Substitutions in a nanobody against a bacterial winged helix domain

The target is a winged helix DNA-binding domain-containing protein from Bacteria, and the binder is a nanobody, a single antibody domain of 112 residues. Both are numbered sequentially along the chains shown here.

Target sequence: MEINTIPEAFQTKLRLAVLSALLTGTKSFKELKTITSATDGNLGIQLNKLSEMEYLTIEKAFVNNKPQTTYTLTEFGRKQFKEYVELLESLLSSSE
Starting nanobody sequence: EVQLVESGGGLVQAGGSLRLSCVASGIILEDYIVAWYRQPPGNERDWVATIFRRVIFYADSVKGRFTVSRDNAKNTLYLQMNSLEPEDTATYYCWDRDNRIWGQGTLVTVSS

A model of the two together, with the target as the first chain:
Amino acid sequence: MEINTIPEAFQTKLRLAVLSALLTGTKSFKELKTITSATDGNLGIQLNKLSEMEYLTIEKAFVNNKPQTTYTLTEFGRKQFKEYVELLESLLSSSE
Amino acid sequence: EVQLVESGGGLVQAGGSLRLSCVASGIILEDYIVAWYRQPPGNERDWVATIFRRVIFYADSVKGRFTVSRDNAKNTLYLQMNSLEPEDTATYYCWDRDNRIWGQGTLVTVSS
Repeated sequence: MEINTIPEAFQTKLRLAVLSALLTGTKSFKELKTITSATDGNLGIQLNKLSEMEYLTIEKAFVNNKPQTTYTLTEFGRKQFKEYVELLESLLSSSE
Repeated sequence: EVQLVESGGGLVQAGGSLRLSCVASGIILEDYIVAWYRQPPGNERDWVATIFRRVIFYADSVKGRFTVSRDNAKNTLYLQMNSLEPEDTATYYCWDRDNRIWGQGTLVTVSS
């Protein structure tokens, strides 16, 4: 991953916060809202855009007999996150 | 053959501290997404913290009390747990997210 080719999925605070939260496993909308402190509208829009970019999948499920939407990081999303972190470390090491 | 071996668990009084270790073989920890999880008695495993390179994330319930660190020369991950509470009682596991390999776990009991 080169600095001039950083994917759009990593270029906002909210998208980065969502992807980092999903590294630890599947999260509900409510969990992601709590973690990111985002508004419902903005979070929903960004989750759909990340899904369109194939960074996460969206699944509707029942939790305690209530419908919930859950979000899971894809294999592609996980690999892209690792490459992004590796790029940032490379930039820090070369800054001297 | 990837193996993760946790140690350092035990009995500690509330307010106390404990340091857990996770020794890895078959991988270089720095290159993998690795996490600490815990399983309270009779409950599901809960996420505690994740580390990849120098990036570390903590669950809100442990933020400020727990610290993750890694010694690359010893290929060992640490969890420093301070200000322990009875609700921190659990079996603690390290987990390699990339290979989906769990350690055997180490039991931490916090008495009131």

Every structure and every outcome described below is computed, not measured in a laboratory, so whether any of these designs really binds is unknown.

The site on the target is mostly helical. One stretch, from Arg78 to Glu89, offers basic residues (Arg78, Lys82), acidic ones (Glu86, Glu89) and hydrophobic ones (Phe81, Val85). A second, from Ser20 to Thr24, is smaller and less charged. In the starting design, CDR1 and CDR2 of the nanobody lie mainly along the first stretch. There Asp31 makes a backbone hydrogen bond to Lys82, Ile33 packs against Arg78 and Lys82, and Phe52, Arg53, Arg54 and Val55 reach the part around Val85 and Glu89. Phe57 touches Ser20 and Phe81. In CDR3, Arg97 and Asp98 meet Leu23, Arg78 and Lys82, while the framework residues Tyr37 and Trp47 contact Thr24. This is the first working design, and each candidate is compared with the working design of its moment.

The first candidate carries the substitution R53W. Its predicted binding is far weaker, so the working design stays as it is. In CDR2, the binder's Arg53 packs on the target's Val85 and Glu89 and forms salt bridges with Glu86 and Glu89. Trp53 has no reliably predicted position. A likely reason is charge: tryptophan is large enough to pack but cannot pair with two glutamates.

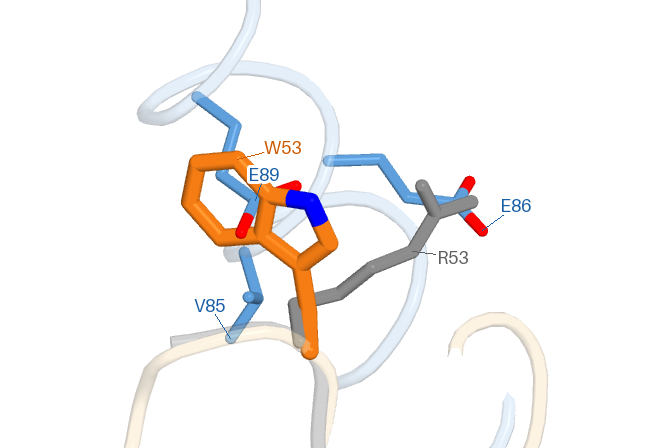
R53W laid onto the earlier design's pose, with the old side chain in gray, the new one in orange and the target's Val85, Glu86 and Glu89 in blue. Each close-up shows one of several predicted models, with close polar atoms joined by dashes; some don't hold up in repeat predictions, and the text doesn't count them.

The next candidate combines F52W + R53Y + R97A, and it is a much poorer predicted binder; nothing is carried forward. Phe52 packs on Lys82, Val85 and Glu86, next to Arg53 with its salt bridges, while Arg97 in CDR3 hydrogen-bonds to the backbone of Leu23 and packs on Leu23 and Arg78. None of the replacements is placed with confidence. The three effects cannot be separated, though Tyr53, like Trp53, lacks the positive charge that faces Glu86 and Glu89.

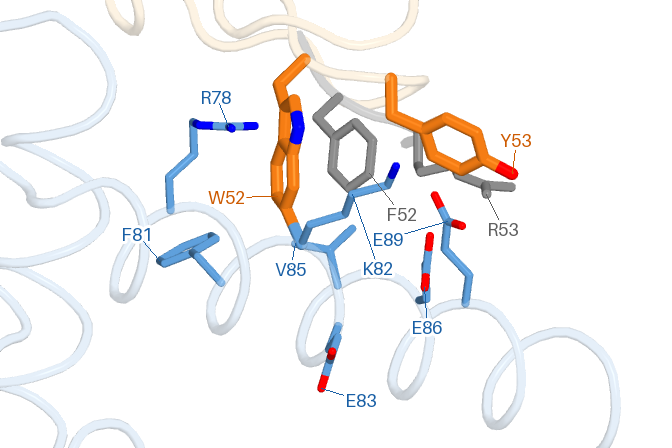
F52W and R53Y, with the target's Arg78, Phe81, Lys82, Glu83, Val85, Glu86 and Glu89.

Next comes D31Y, in CDR1. Predicted affinity rises, and Tyr31 is carried forward into the working design. Asp31 made a backbone hydrogen bond to Lys82, and Tyr31 makes the same one. The only listed gain is elsewhere, where the binder's Arg54 now packs on Glu89. These contacts do not really explain the improvement, which is notable because an aspartate near a lysine looks favorable on charge alone.

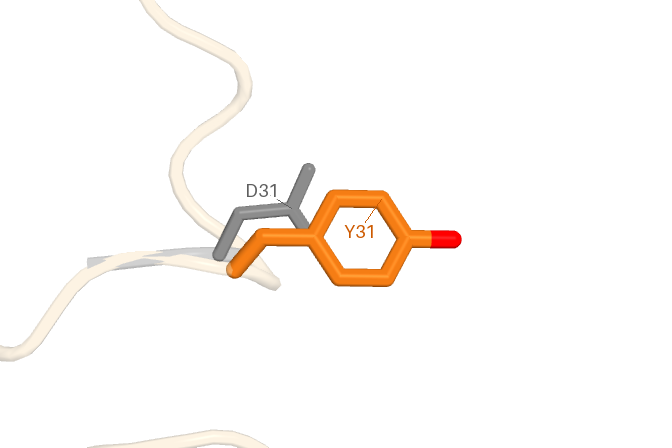
D31Y, with no target residue close enough to be drawn.

With Tyr31 in place, the candidate R97N is tried, and predicted binding becomes far weaker. The working design is unchanged. Arg97 uses its side chain to hydrogen-bond to the backbone of Leu23 and also packs on Leu23 and Arg78, even though it sits close to Arg78's like charge. Asn97 has no dependable placement. Asparagine is polar but much shorter, so it probably cannot supply both the hydrogen bond and the packing.

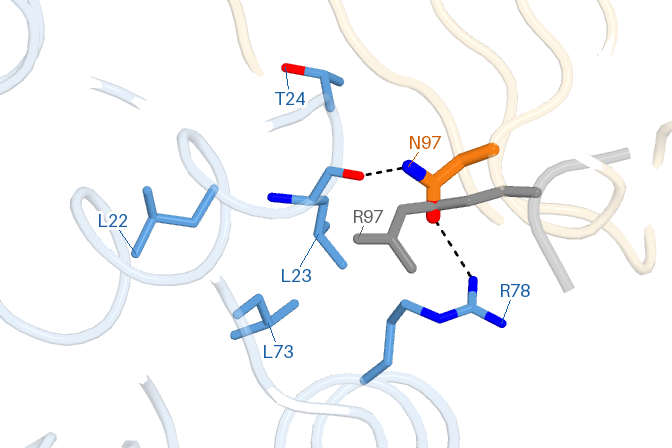
R97N, with the target's Leu22, Leu23, Thr24, Leu73 and Arg78.

The candidate F52Y + R54S + D98G follows, and its predicted affinity falls sharply; all three substitutions are dropped. In the working design, Phe52 packs on Lys82, Val85 and Glu86. Arg54 keeps a backbone hydrogen bond to Glu89, and its side chain packs on Glu89 and Leu92 and forms a salt bridge with Glu89. Asp98 pairs with Arg78 and Lys82. The new interface cannot be read with confidence. One plausible contributor is Gly98, which has no charge to offer the two basic residues, but the blame cannot be divided.

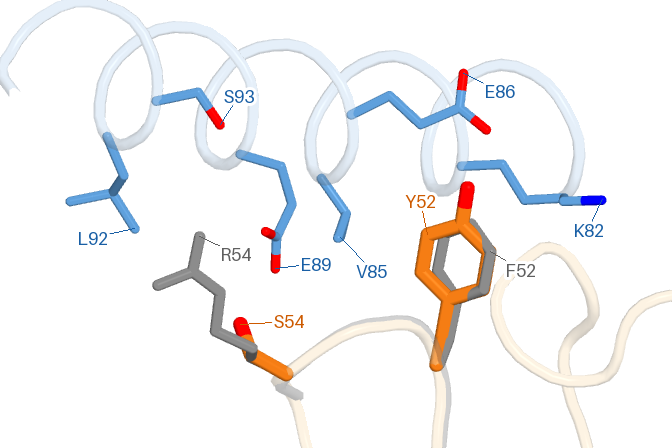
F52Y and R54S laid onto the earlier design's pose, with the target's Lys82, Val85, Glu86, Glu89, Leu92 and Ser93.

R53S is the next candidate, a single substitution. It is a much poorer predicted binder than the working design, which keeps Arg53. In the current model that arginine packs on Val85 and Glu89. Where Ser53 would sit is left unresolved. Serine is small and uncharged, so it probably can neither fill the space nor answer the acidic surface. Tryptophan, large but also uncharged, fared no better here.

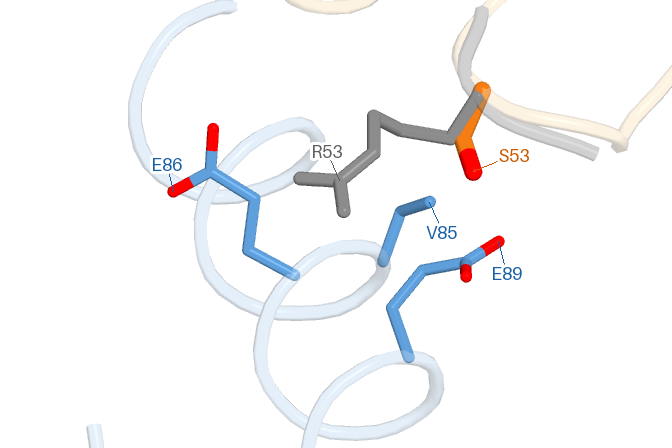
R53S laid onto the earlier design's pose, with the target's Val85, Glu86 and Glu89.

The candidate F57W + R97A + D98E leaves predicted affinity about level, so the working design is retained. Trp57 keeps Phe57's packing on Ser20 and Phe81 and adds Leu23. Ala97 gives up the hydrogen bond and the contacts with Leu23 and Arg78, packing on Thr24 instead. Glu98 still pairs with Lys82 but only packs on Arg78. Tyr37, Thr50 and Trp95 gain contacts with Thr24, while Trp47 loses one. Gains and losses may simply offset each other, which would let this combination tolerate the loss of Arg97.

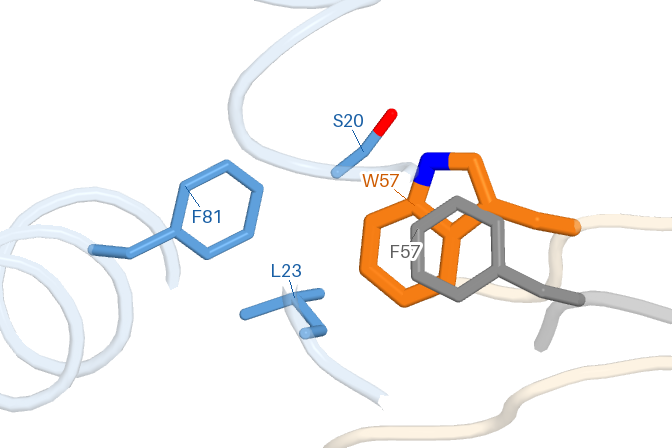
F57W, with the target's Ser20, Leu23 and Phe81.

Next is Y32F + R54K + D98S, for which predicted binding is far weaker; none of it is kept. Tyr32 in CDR1 only grazes Lys82, whereas Arg54 and Asp98 hold the contacts with Glu89 and with Arg78 and Lys82 already described. The candidate yields no trustworthy interface. Lys54 preserves the positive charge, but Ser98 loses the negative one, a possible reason for the drop that the combination cannot confirm.

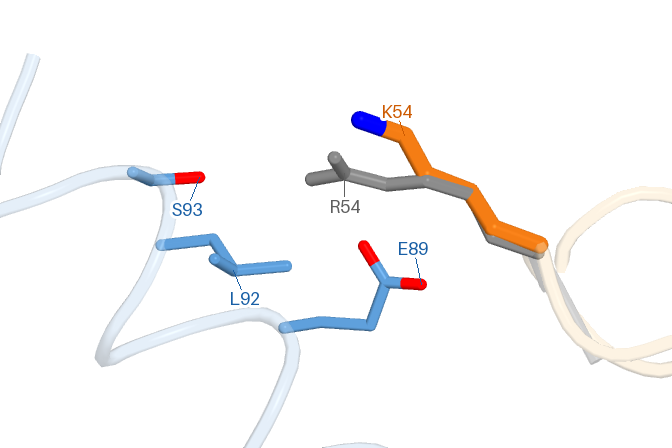
R54K laid onto the earlier design's pose, with the target's Glu89, Leu92 and Ser93.

The candidate T50P + F52Y + F57L changes three CDR2 positions. It is a better predicted binder, and all three substitutions join Tyr31 in the working design. Thr50 had only slight contact with Leu23 and Thr24; Pro50 packs on both. Tyr52 packs on Phe81, Lys82 and Val85 and hydrogen-bonds to Glu86. Leu57 exchanges Phe81 for Ala21 and Ile35 while keeping Ser20. Ile33, Tyr37 and Trp47 also gain packing, on Phe81, Thr24 and Lys27 respectively, whereas Arg54 loses its side-chain contacts with Glu89. Tyrosine's added polar group plausibly helps beside a glutamate, but the credit belongs to the set.

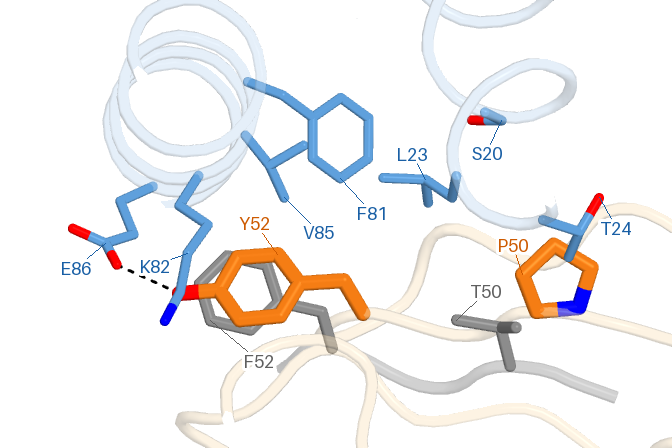
F52Y and T50P, with the target's Ser20, Leu23, Thr24, Phe81, Lys82, Val85 and Glu86.

Against this new working design, the candidate Y52F + L57F + R97N shows a steep fall in predicted affinity and is set aside. Tyr52 packs on Phe81, Lys82 and Val85 and hydrogen-bonds to Glu86, Leu57 packs on Ser20, Ala21 and Ile35, and Arg97 holds Leu23 and Arg78 as before. No replacement contacts can be assigned. R97N was also far weaker when tried alone on the earlier working design, so it may account for much of the loss here.

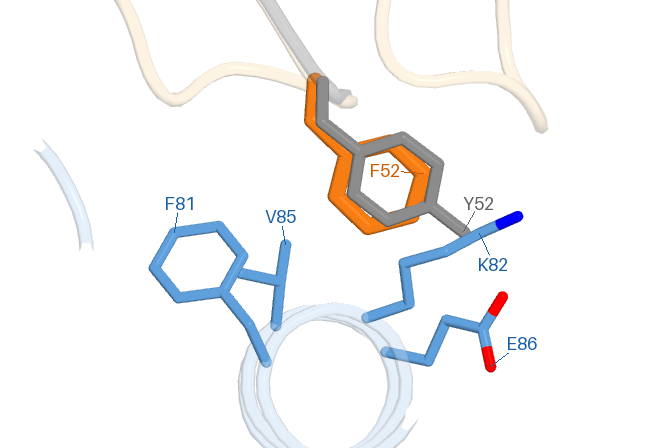
Y52F, with the target's Phe81, Lys82, Val85 and Glu86.

Y32E + R54Y + R97Y is the next candidate, and it is a much poorer predicted binder; the working design stands. Tyr32 barely meets Lys82, Arg54 now contributes only its backbone hydrogen bond to Glu89, and Arg97 has its usual contacts with Leu23 and Arg78. The new side chains are not confidently positioned. Glu32 would put a negative charge near Lys82, which should not hurt, so the loss of Arg97 is a likelier contributor, though not an isolated one.

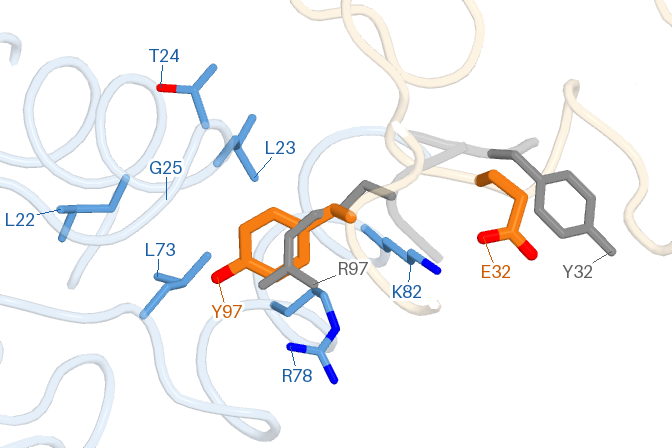
R97Y and Y32E, with the target's Leu22, Leu23, Thr24, Gly25, Leu73, Arg78 and Lys82.

The candidate Y32W + R54N + V55Y gives weaker predicted binding, a plain loss, and is not adopted. Here the interface can still be read. Trp32 makes no lasting contact with the target, and Asn54 keeps the backbone hydrogen bond to Glu89. Val55 packed on Val85 alone; Tyr55 packs on Ser20, Phe81 and Val85 and hydrogen-bonds to Ser20. On contacts alone this looks like a gain, so they do not explain the result.

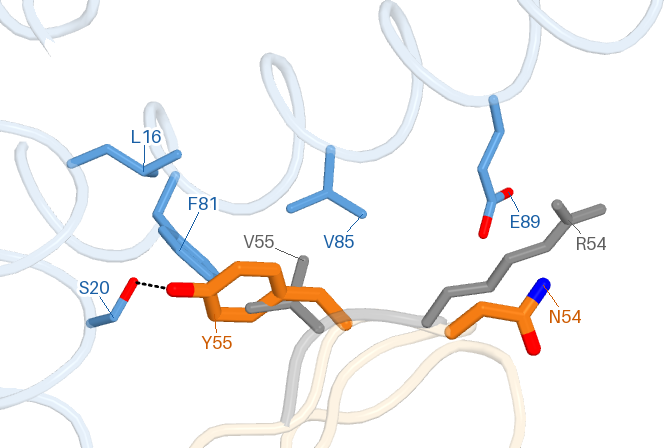
V55Y and R54N, with the target's Leu16, Ser20, Phe81, Val85 and Glu89.

Next, Y52F + R97L + D98K. Predicted affinity drops a long way, and the working design remains in force. Tyr52 and Arg97 have the contacts described above, and Asp98 forms salt bridges with Arg78 and Lys82. The replacements have no settled arrangement. Lys98 would set a positive charge against two others, and that repulsion is probably part of the problem, alongside whatever the other two substitutions cost.

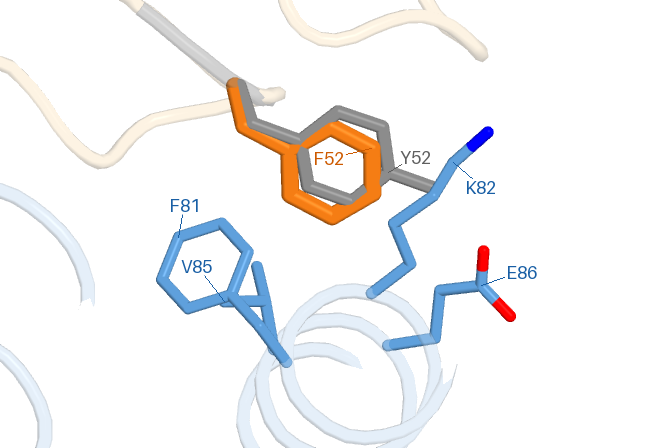
Y52F laid onto the earlier design's pose, with the target's Phe81, Lys82, Val85 and Glu86.

The candidate Y31W + R53K + R97L has far weaker predicted binding, so Tyr31, Arg53 and Arg97 all stay. Tyr31 supplies its backbone hydrogen bond to Lys82. Arg53 packs on Val85, Glu86 and Glu89 and pairs with both glutamates. The prediction offers no dependable view of the new contacts. Trp31 stays aromatic and Lys53 stays positive, but Leu97 is nonpolar and cannot replace Arg97's side-chain hydrogen bond, which is one likely factor.

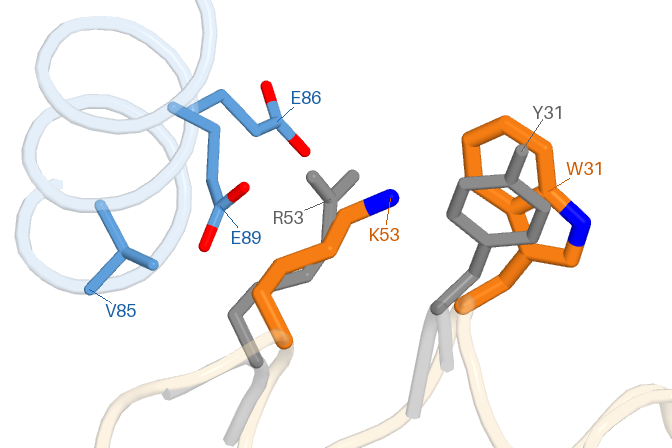
R53K and Y31W, with the target's Val85, Glu86 and Glu89.

Y52G + R53N + R54Q, three neighbors in CDR2, make up the next candidate. It is a much poorer predicted binder, and the working design does not change. Tyr52 and Arg53 together cover Phe81, Lys82, Val85, Glu86 and Glu89, while Arg54 adds its backbone hydrogen bond to Glu89. What replaces them is not resolved. Glycine has no side chain to pack, and asparagine has no charge for the glutamates, so a loss is unsurprising, though it cannot be apportioned.

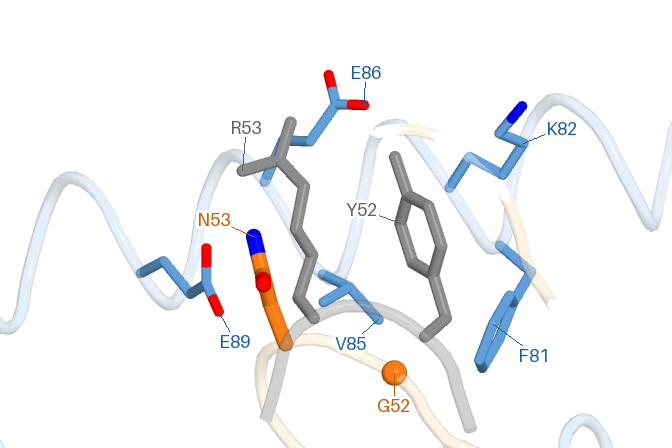
R53N and Y52G laid onto the earlier design's pose, with the target's Phe81, Lys82, Val85, Glu86 and Glu89.

The candidate R97D is a single substitution, and predicted affinity falls steeply; Arg97 is kept. Its contacts are those with Leu23 and Arg78. Asp97 is not placed reliably. An acid near Arg78 might look attractive, since it would replace a like charge with an opposite one. The outcome suggests that the longer arginine side chain, with its hydrogen bond and packing, matters more.

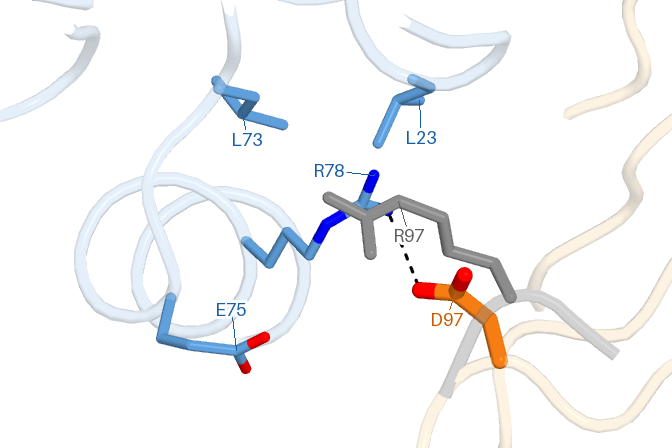
R97D, with the target's Leu23, Leu73, Glu75 and Arg78.

I33L + R53P + L57I comes next. Predicted binding is far weaker, and none of the three is accepted. Ile33 packs on Leu23, Arg78, Phe81 and Lys82, Leu57 on Ser20, Ala21 and Ile35, and Arg53 on its acidic patch. The candidate's own contacts remain unclear. I33L and L57I keep hydrophobic side chains of similar size, whereas Pro53 removes a positive charge, so that change is the more likely culprit, though not a proven one.

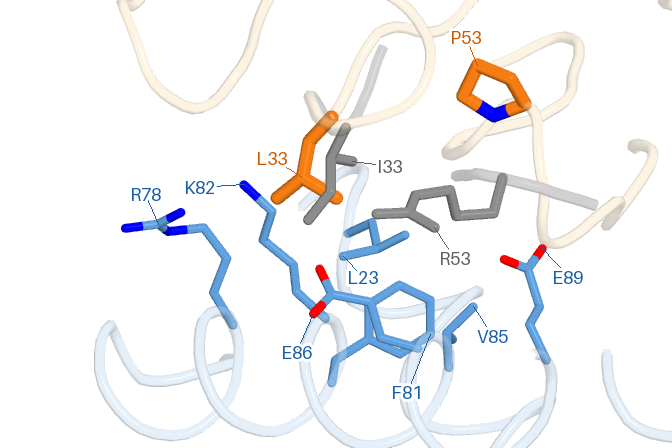
I33L and R53P laid onto the earlier design's pose, with the target's Leu23, Arg78, Phe81, Lys82, Val85, Glu86 and Glu89.

The overall best is therefore the working design with D31Y + T50P + F52Y + F57L. It is a far better predicted binder than the starting design, and its modelled interface carries moderate confidence.

Final nanobody sequence: EVQLVESGGGLVQAGGSLRLSCVASGIILEYYIVAWYRQPPGNERDWVAPIYRRVILYADSVKGRFTVSRDNAKNTLYLQMNSLEPEDTATYYCWDRDNRIWGQGTLVTVSS

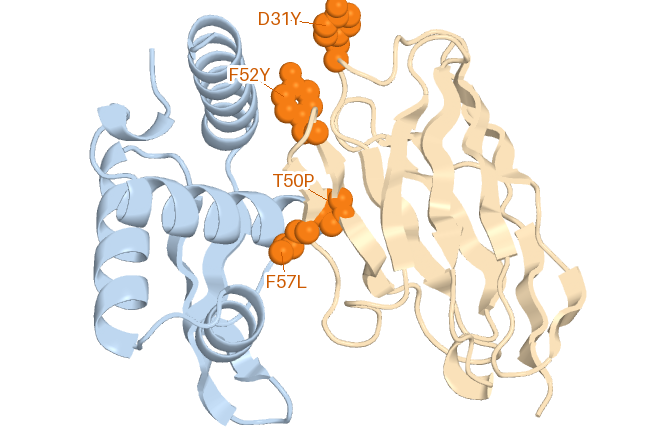
The whole final complex, with the target in pale blue, the binder in pale orange and the side chains that differ from the start as orange spheres.

Taken together, the predictions favor a binder that matches the target's charges and fills the hydrophobic ground between them. Position 53 wants arginine, facing Glu86 and Glu89: uncharged tryptophan and serine each fail alone, and even lysine fails in company. Position 97 also favors arginine, for Leu23 and Arg78. Asparagine and aspartate each fail alone there, although alanine is tolerated in one combination. Position 98 appears to want an acid for Arg78 and Lys82. Glutamate holds level in a combination, while glycine, serine and lysine appear only in failing ones.

Position 52 suits an aromatic residue, with tyrosine favored in the final setting beside Glu86. Positions 33, 50 and 57 carry hydrophobic packing, with isoleucine, proline and leucine in the best design, but the latter two were gained together with Tyr52 and cannot be ranked separately. Tyrosine at position 31 helps for reasons the contacts do not show. Position 54 contributes mainly a backbone hydrogen bond in the final design, so its side-chain preference stays open. What the predictions advise against is removing the positive charge at 53, shortening the side chain at 97 without compensation, or placing a positive charge at 98. Extra contacts are no guarantee either, as the candidate with Tyr55 shows.